# Nanobody mutations against a MerR family regulator

The target is a MerR family transcriptional regulator from Actinomycetota, possibly a single domain of it.

Target sequence: MEKDRRQGVYVISVAARLAEMHPQTLRMYERRGLLHPERAFNNRRRYSDDDLMRLRRIQELTSEGLNLSGVVRVLAMEKEMRVLKDKMANMEVEMTEAHRVMRQEILDIKSRIALRVKPVASIVQVKKVSRERPGR

Starting nanobody, numbered sequentially along the chain: QVQLQESGGGLVQPGGSLRLSCAASGSIFSNNPMGWYRQDPGKGRELVALILRRGATLYAGSVKGRFTISRDNAKNTVYLEMSSLKPEDTAVYYCNAFDVDGDGSYTDFWGQGTQVTVSS

Here is the predicted structure of the unmutated complex.
């Protein structure tokens, strides 16, 4: 992607304005481990698009009545679920590729078996024979 | 200076749909956050939807799933697709853009507003 939503691009005042929160709330969330903004070379916090989406998710959960300990637990569970979903998607890709490779190997073996059925009496020229074309 | 012009407001029946457009003129770039706010009669202005610098979108809970914000950088225009409209969505809708300076300060730009009315 040309754009990285994890890249820190907002200073705290802008992030607070966009999230409609007080800057001290952002600092408190960081202290509680709910938010991990990047630090620039001058050690200033830089918030990303993903950080703002996370702040919005925290707001949703607190509005549902969760305290911050509950929010931490739900966010951790959501992260675990996403990781598992990604692993399952990767496994599906790997299984599809493995299936394709196995099919190709089976076809190659069948091709060799078909060649062995031919009379070996023509070994006389067993200099290399022209290559067989797949599916032709 | 940046100028924002909203269009697409109007009167619609409950359950109906509208598409708001916000055309930006001046030096607004595709990397500026832009969004929509609305002001209910007798209430303060509230965030409806925001599209961020790297393309993430944020929505107010009351419109999530019904409204969609999008951006066309070639036309320098932001859209708000509103569906399943309710009488509670009746408000003046304002386009907003954030010009974020390199030192971390920012400037808000606002449009004139467009009226959306959902008749009960």
């Amino acid at each position: 992607m040309e754009k990285d939503r994890r890249q820190g691009v907002y200073v705290i005042s802008v992030a607070a304005r966009l999230a409609e929160m007080h800057p001290q709330t952002l600092r408190m969330y960081e202290r509680r481990g709910l938010l991990h903004p990047e630090r620039a070379f001058n050690n200033r916090r830089r918030y990303s698009d993903d950080d703002l989406m996370r702040l919005r998710r925290i707001q949703e959960l607190t509005s549902e009545g969760l305290n911050l300990s509950g929010v931490v637990r739900v966010l951790a569970m959501e992260k675990e679920m996403r990781v598992l979903k990604d692993k399952m998607a990767n496994m599906e890709v790997e299984m599809t590729e493995a299936h394709r490779v196995m099919r190709q190997e089976i076809l190659d073996i069948k091709s060799r078996i078909a060649l062995r059925v031919k009379p070996v009496a023509s070994i006389v020229q067993v200099k290399k024979v022209s290559r067989e074309r797949p599916g032709r | 200076q940046v100028q924002l012009q909203e269009s697409g407001g109007g009167l619609v029946q409950p359950g109906g749909s509208l598409r708001l457009s916000c055309a930006a003129s001046g030096s607004i770039f595709s990397n500026n956050p832009m969004g929509w706010y609305r002001q209910d009669p007798g209430k303060g202005r509230e965030l409806v939807a925001l599209i961020l610098r790297r393309g993430a979108t944020l929505y107010a809970g009351s419109v999530k799933g019904r409204f969609t914000i999008s951006r066309d950088n070639a036309k320098n225009t932001v859209y708000l697709e509103m569906s399943s409209l309710k009488p509670e969505d009746t408000a003046v809708y304002y386009c907003n853009a954030f010009d974020v300076d390199g030192d971390g300060s920012y400037t808000d730009f606002w449009g004139q507003g467009t009226q959306v009315t959902v008749s009960s």

All structures and outcomes here are computed, and none has been confirmed by experiment.

## G55R + G102F

Each step mutates the template, the best design so far. The backbone of CDR2 Gly55 hydrogen-bonds to target Arg5 and Asp49, while CDR3 Gly102 grazes target Arg46. The variant is predicted to perform far worse than the template. No reliable pose emerges, possibly because a glycine site cannot accommodate the bulk.

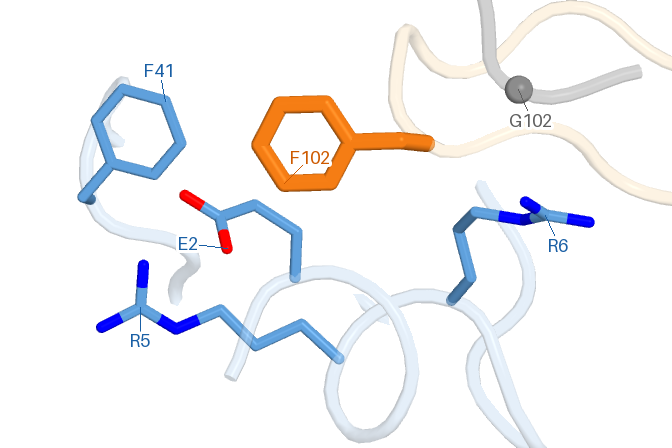
G102F near target Glu2, Arg5, Arg6 and Phe41, with the old side chain gray, the new one orange and target residues blue. Here and below, any dashes link polar atoms that lie close in one sampled model; the description keeps to bonds found in a majority of the models.

## S30K + R54P

CDR1 Ser30 makes no steady contact. CDR2 Arg54 packs against target Lys3, Asp4, Arg5 and Asp49, and hydrogen-bonds to Gln7 and, through its backbone, Asp49. According to the prediction, the variant binds worse than the template. Neither new residue holds a contact, and hydrogen bonds from binder Tyr37 to target Arg17 and binder Arg53 to target Tyr10 disappear. Proline, rigid and lacking an amide hydrogen, may distort the loop.

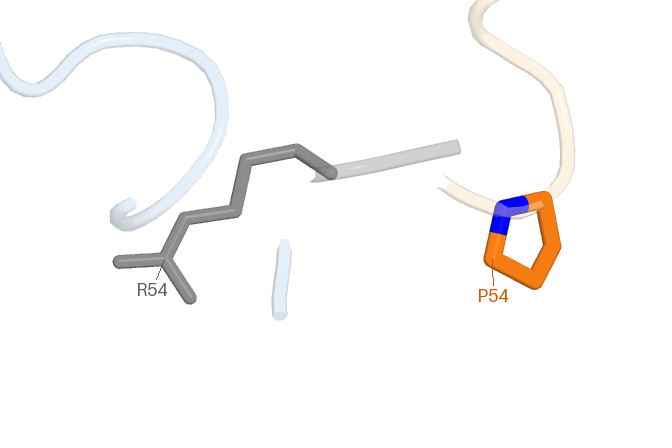
R54P, with the old binder laid onto the new pose and no target residue close enough to draw.

## A56I + L58Y

In CDR2, Ala56 packs against target Asp49 and Met53 and makes a backbone hydrogen bond to Asp49; Leu58 also rests on Met53. The expected effect on affinity is strongly detrimental. The binder finds no dependable placement, suggesting limited room beside this target helix.

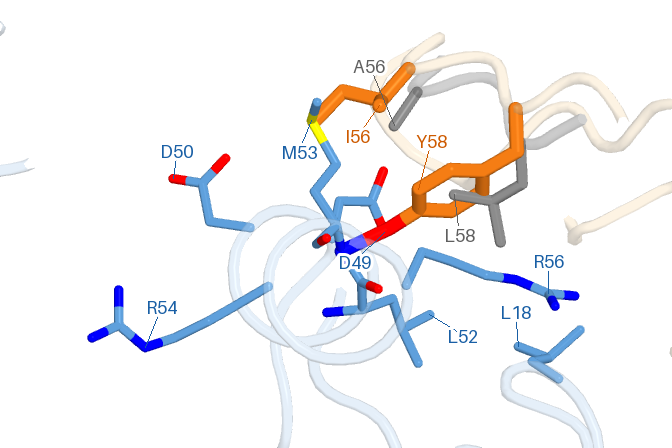
A56I + L58Y near target Asp49, Leu52, Met53 and Arg56.

## R54K + F98Q

Binder Arg54 contacts the target's N-terminal segment and Asp49, and CDR3 Phe98 packs against target Arg17 and Leu18. The modelled binder falls far short of the template, with no credible pose. Lysine preserves the charge, so polar glutamine on a hydrophobic patch is the likelier cause.

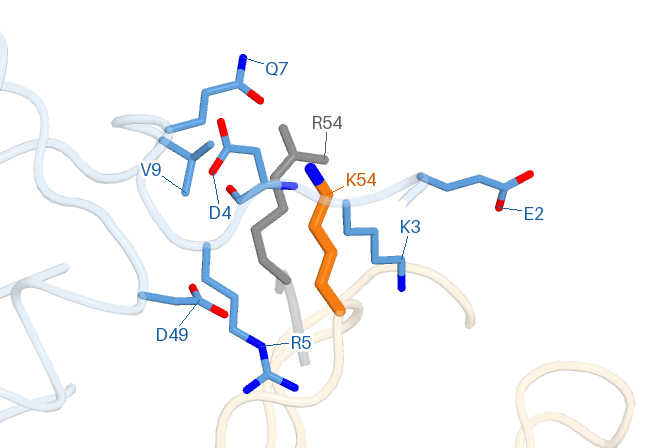
R54K near target Lys3, Asp4, Arg5 and Asp49, with the variant laid onto the earlier pose.

## R54E + F98L

The same binder residues change: Arg54, beside target Asp49, and Phe98, on target Arg17 and Leu18. With these mutations, predicted binding is about as tight as before, and the template stays. Glu54 retains only the Asp49 packing and backbone bond, while Leu98 keeps both of its partners. Tolerance of a charge reversal suggests that the arginine side chain is dispensable.

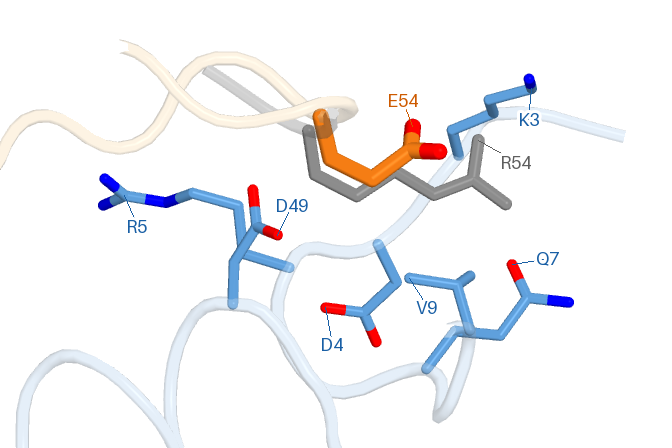
R54E near target Lys3, Asp4, Arg5, Gln7 and Asp49.

## L52A + Y106T

CDR2 Leu52 packs against target Asp49 and Leu52, and CDR3 Tyr106 against target Val14 and Arg17. The variant shows greatly reduced predicted binding. No trustworthy pose remains, plausibly because both loops give up packing surface.

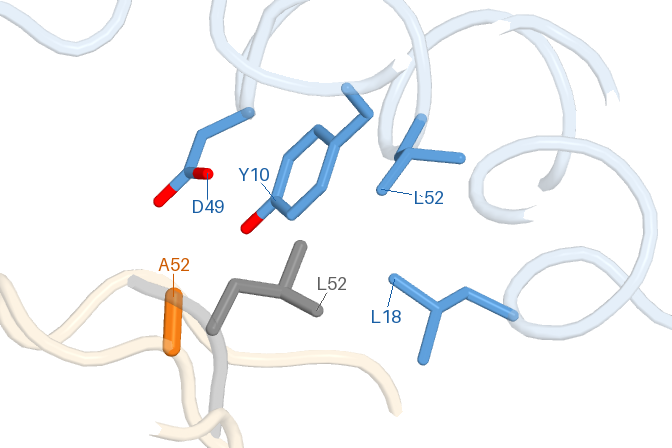
L52A near target Tyr10, Leu18, Asp49 and Leu52, with the variant laid onto the earlier pose.

## F98I + Y106S

Binder Phe98 and Tyr106 together cover target Val14, Arg17 and Leu18. The variant performs worse than the template in the model. Ile98 keeps Arg17 and Leu18, but Ser106 only brushes Val14. Binder Gly102 and Asp103 gain backbone bonds to target Arg46, while binder Arg53 loses its bond to target Tyr10. The gains apparently cannot offset this and the missing rings.

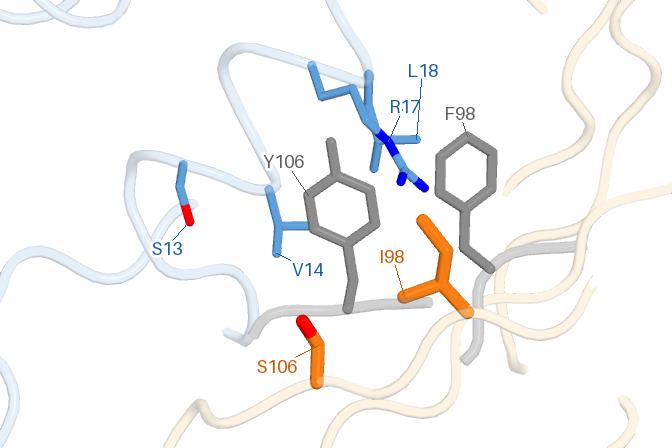
F98I + Y106S near target Ser13, Val14, Arg17 and Leu18.

## L52H + G104F

Binder Leu52 sits against target Asp49 and Leu52, and the backbone of CDR3 Gly104 hydrogen-bonds to target Ser13. The prediction indicates far weaker binding and gives no reliable pose. Histidine may fit the leucine site poorly, or phenylalanine may obstruct the backbone's approach to Ser13.

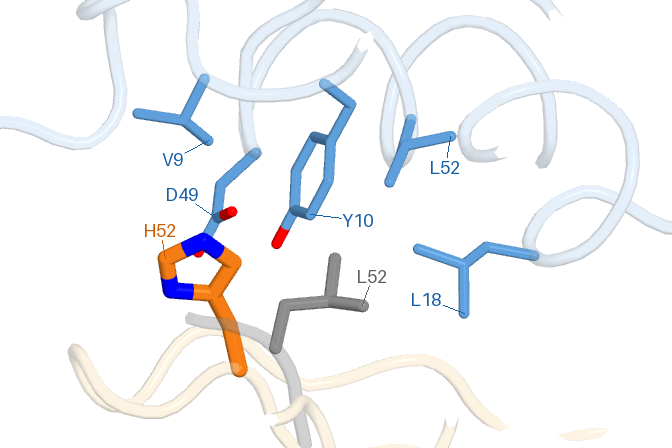
L52H near target Tyr10, Leu18, Asp49 and Leu52, with the variant laid onto the earlier pose.

## S30R + D108T

Binder Ser30 has no stable partner, and CDR3 Asp108 forms a salt bridge with target Arg17. The computed effect on affinity is detrimental. Neither replacement engages the target steadily, so the lost charge pair is the probable reason.

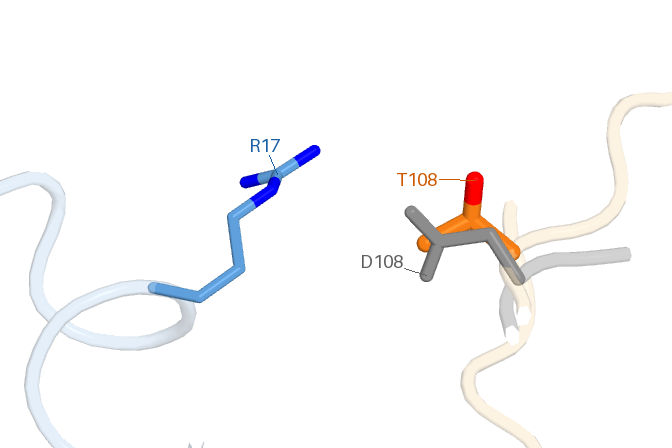
D108T near target Arg17.

## L52E + R53I

Binder Leu52 contacts target Asp49 and Leu52. Its neighbor Arg53 packs against target Val9 and Tyr10, with a backbone bond to Tyr10. The variant is expected to underperform the template by a wide margin. Its placement is unresolved; a glutamate beside target Asp49 could introduce repulsion while removing hydrophobic packing.

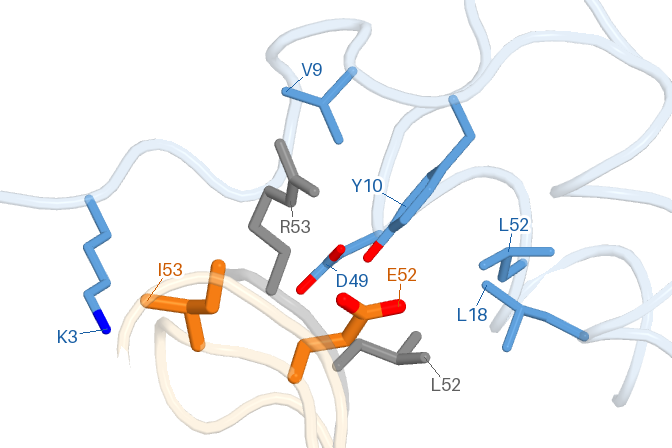
L52E + R53I near target Val9, Tyr10, Asp49 and Leu52, with the variant laid onto the earlier pose.

## L52F + N96G

Binder Leu52 rests on target Asp49 and Leu52, while CDR3 Asn96 lightly touches target Arg17. Once these mutations are introduced, predicted binding becomes much weaker, without a convincing pose. Smaller, polar, charged and aromatic replacements at binder position 52 all accompany large losses, suggesting a need for leucine's shape, although none is tested alone.

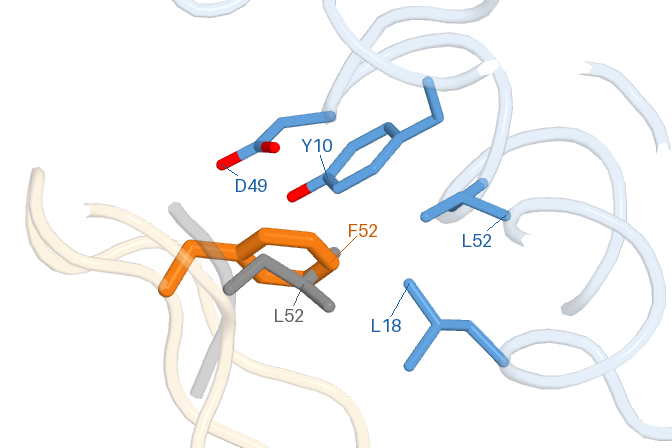
L52F near target Tyr10, Leu18, Asp49 and Leu52, with the variant laid onto the earlier pose.

## S30N + Y106H

Binder Ser30 lacks a lasting contact, whereas Tyr106 lies on target Val14 and Arg17. The variant shows sharply reduced binding in the model, and no pose is dependable. Histidine's smaller, more polar ring may be a poor substitute for tyrosine.

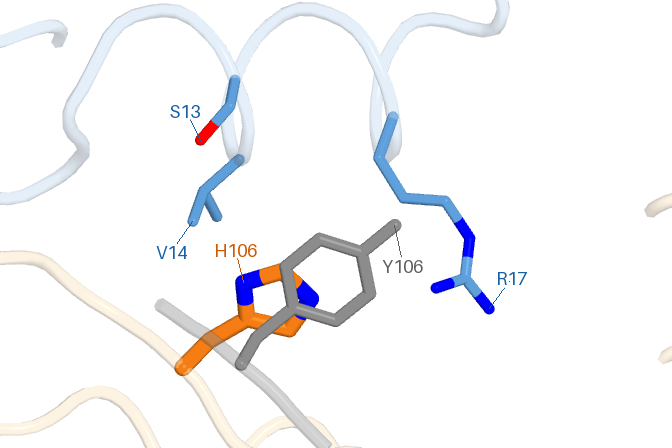
Y106H near target Ser13, Val14 and Arg17.

## R54G + V100I

Binder Arg54 reaches across the target's N-terminal segment and Asp49, and CDR3 Val100 packs against target Val14. The variant is predicted to perform better and becomes the template. Gly54 keeps just the backbone bond to Asp49, while Ile100 reaches target Tyr10 as well as Val14. Added hydrophobic contact, a more accommodating loop, or both may be responsible.

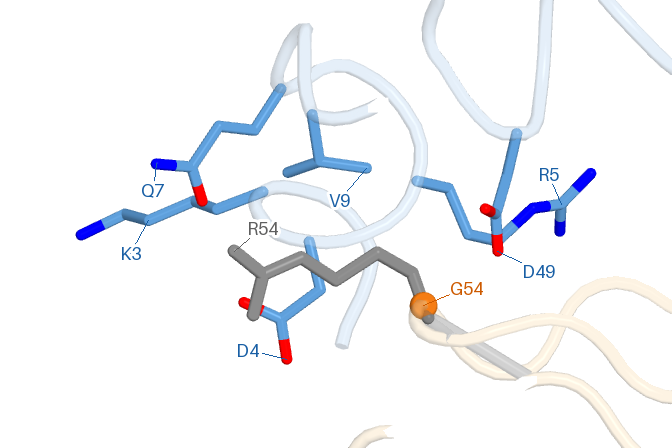
R54G near target Lys3, Asp4, Arg5, Gln7 and Asp49.

## G54N + Y106D

Binder Gly54 bonds to target Asp49 through its backbone, and Tyr106 covers target Val14 and Arg17. According to the prediction, the variant binds far worse than the template, with no credible pose. Because position 54 accepts both arginine and glutamate in earlier designs, replacing the ring with aspartate is the stronger suspect.

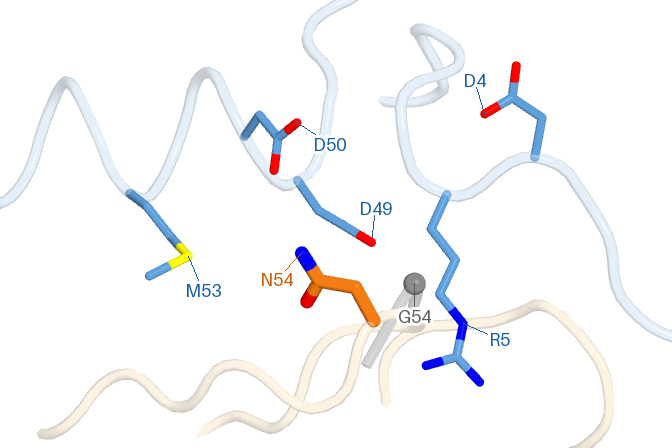
G54N near target Asp4, Arg5, Asp49, Asp50 and Met53.

## A56G + I100H

Binder Ala56 now packs against target Arg5, Asp49 and Met53, with a backbone bond to Asp49. Binder Ile100 contacts target Tyr10 and Val14. The expected effect on affinity is beneficial, and both mutations are carried forward.

Gly56 keeps only the backbone bond, and His100 retains both partners. Binder Leu58 gains target Leu52, Phe98 gains target Val14, and Gly104 regains its bond to target Ser13. Meanwhile binder Pro33 leaves target Tyr10 and Leu18, and Tyr106 leaves Val14. The loops may settle into a better fit, but neither mutation can be credited separately.

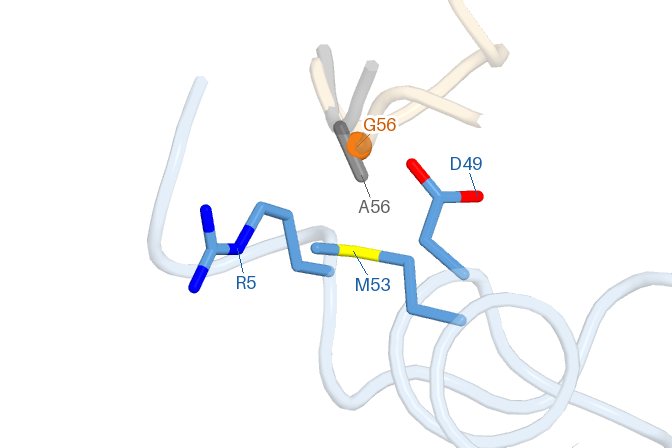
A56G near target Arg5, Asp49 and Met53.

## F98S + Y106E

Binder Phe98 spans target Val14, Arg17 and Leu18, and Tyr106 packs against Arg17. The modelled binder badly underperforms the template and has no reliable placement. Any attraction between glutamate and Arg17 seems unable to replace two aromatic surfaces.

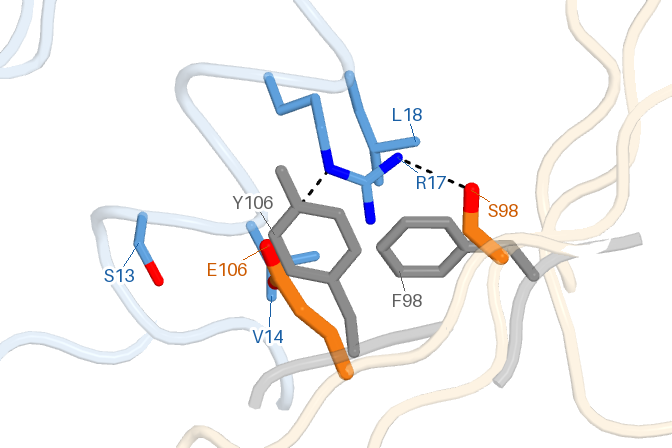
F98S + Y106E near target Ser13, Val14, Arg17 and Leu18.

## L50P + G55A

CDR2 Leu50 now only skims target Leu18, and the Gly55 backbone bonds to target Asp49. With these mutations, computed binding becomes far weaker, and no convincing pose forms. Proline may disrupt the strand entering the loop, or position 55 may require glycine, consistent with the G55R variant.

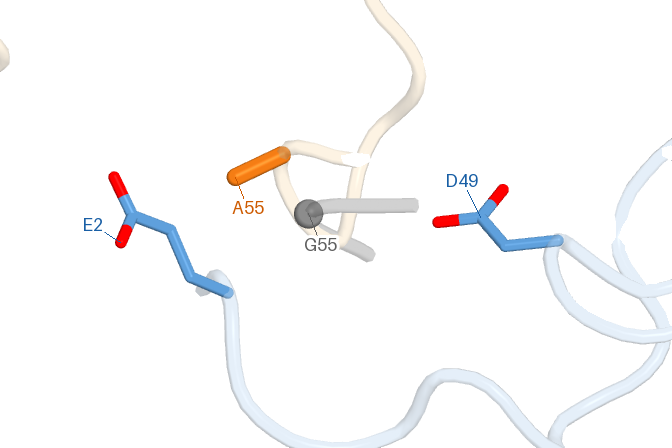
G55A near target Glu2 and Asp49.

## F98Y + H100R

Binder Phe98 packs against target Val14, Arg17 and Leu18, and His100 against target Tyr10 and Val14. The variant shows greatly reduced predicted binding. Tyr98 keeps its packing and adds a hydrogen bond to Arg17, but Arg100 merely grazes target Val9. Despite a few new contacts elsewhere, binder Tyr37, Arg53 and Gly55 lose their bonds to target Arg17, Tyr10 and Asp49, respectively. Arginine may suit the Tyr10 and Val14 patch poorly, though the added hydroxyl could also shift the binder.

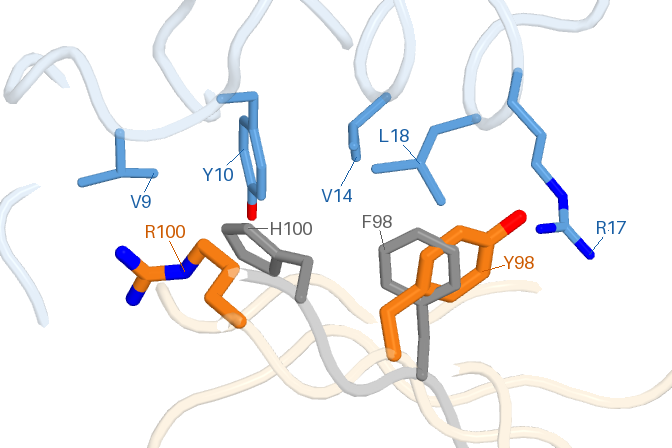
F98Y + H100R near target Val9, Tyr10, Val14, Arg17 and Leu18.

## R54G + A56G + V100H

The best design carries these mutations relative to the start. Its predicted binding is far better, and the modelled interface is moderately confident.

Final sequence: QVQLQESGGGLVQPGGSLRLSCAASGSIFSNNPMGWYRQDPGKGRELVALILRGGGTLYAGSVKGRFTISRDNAKNTVYLEMSSLKPEDTAVYYCNAFDHDGDGSYTDFWGQGTQVTVSS

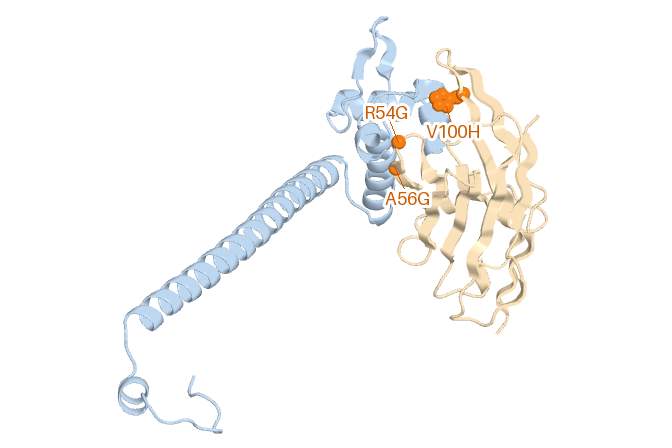
The final complex, with the target pale blue, the binder pale orange and side chains that differ from the start as orange spheres.

The mutations are all tested in pairs, so single-position preferences remain inferences. In CDR2, the predictions favor glycines at 54 to 56, whose backbones bond to target Asp49. Beside them, binder Leu52 and Leu58 supply aliphatic packing on that target helix, and binder Arg53 holds target Val9 and Tyr10.

In CDR3, they favor a hydrophobic residue at 98, phenylalanine or possibly leucine, over target Val14, Arg17 and Leu18. Histidine or isoleucine at 100 covers target Tyr10 and Val14, and Gly104 bonds to target Ser13. Target Arg17 is met by the binder's Tyr106 ring, Asp108 charge and Tyr37 hydrogen bond, while framework Lys64 pairs with target Glu60.

The predictions disfavor replacing binder Leu52, Gly55, Tyr106 or Asp108, and introducing proline in CDR2, added bulk at 56 and 58, polar residues at 98, or arginine at 100.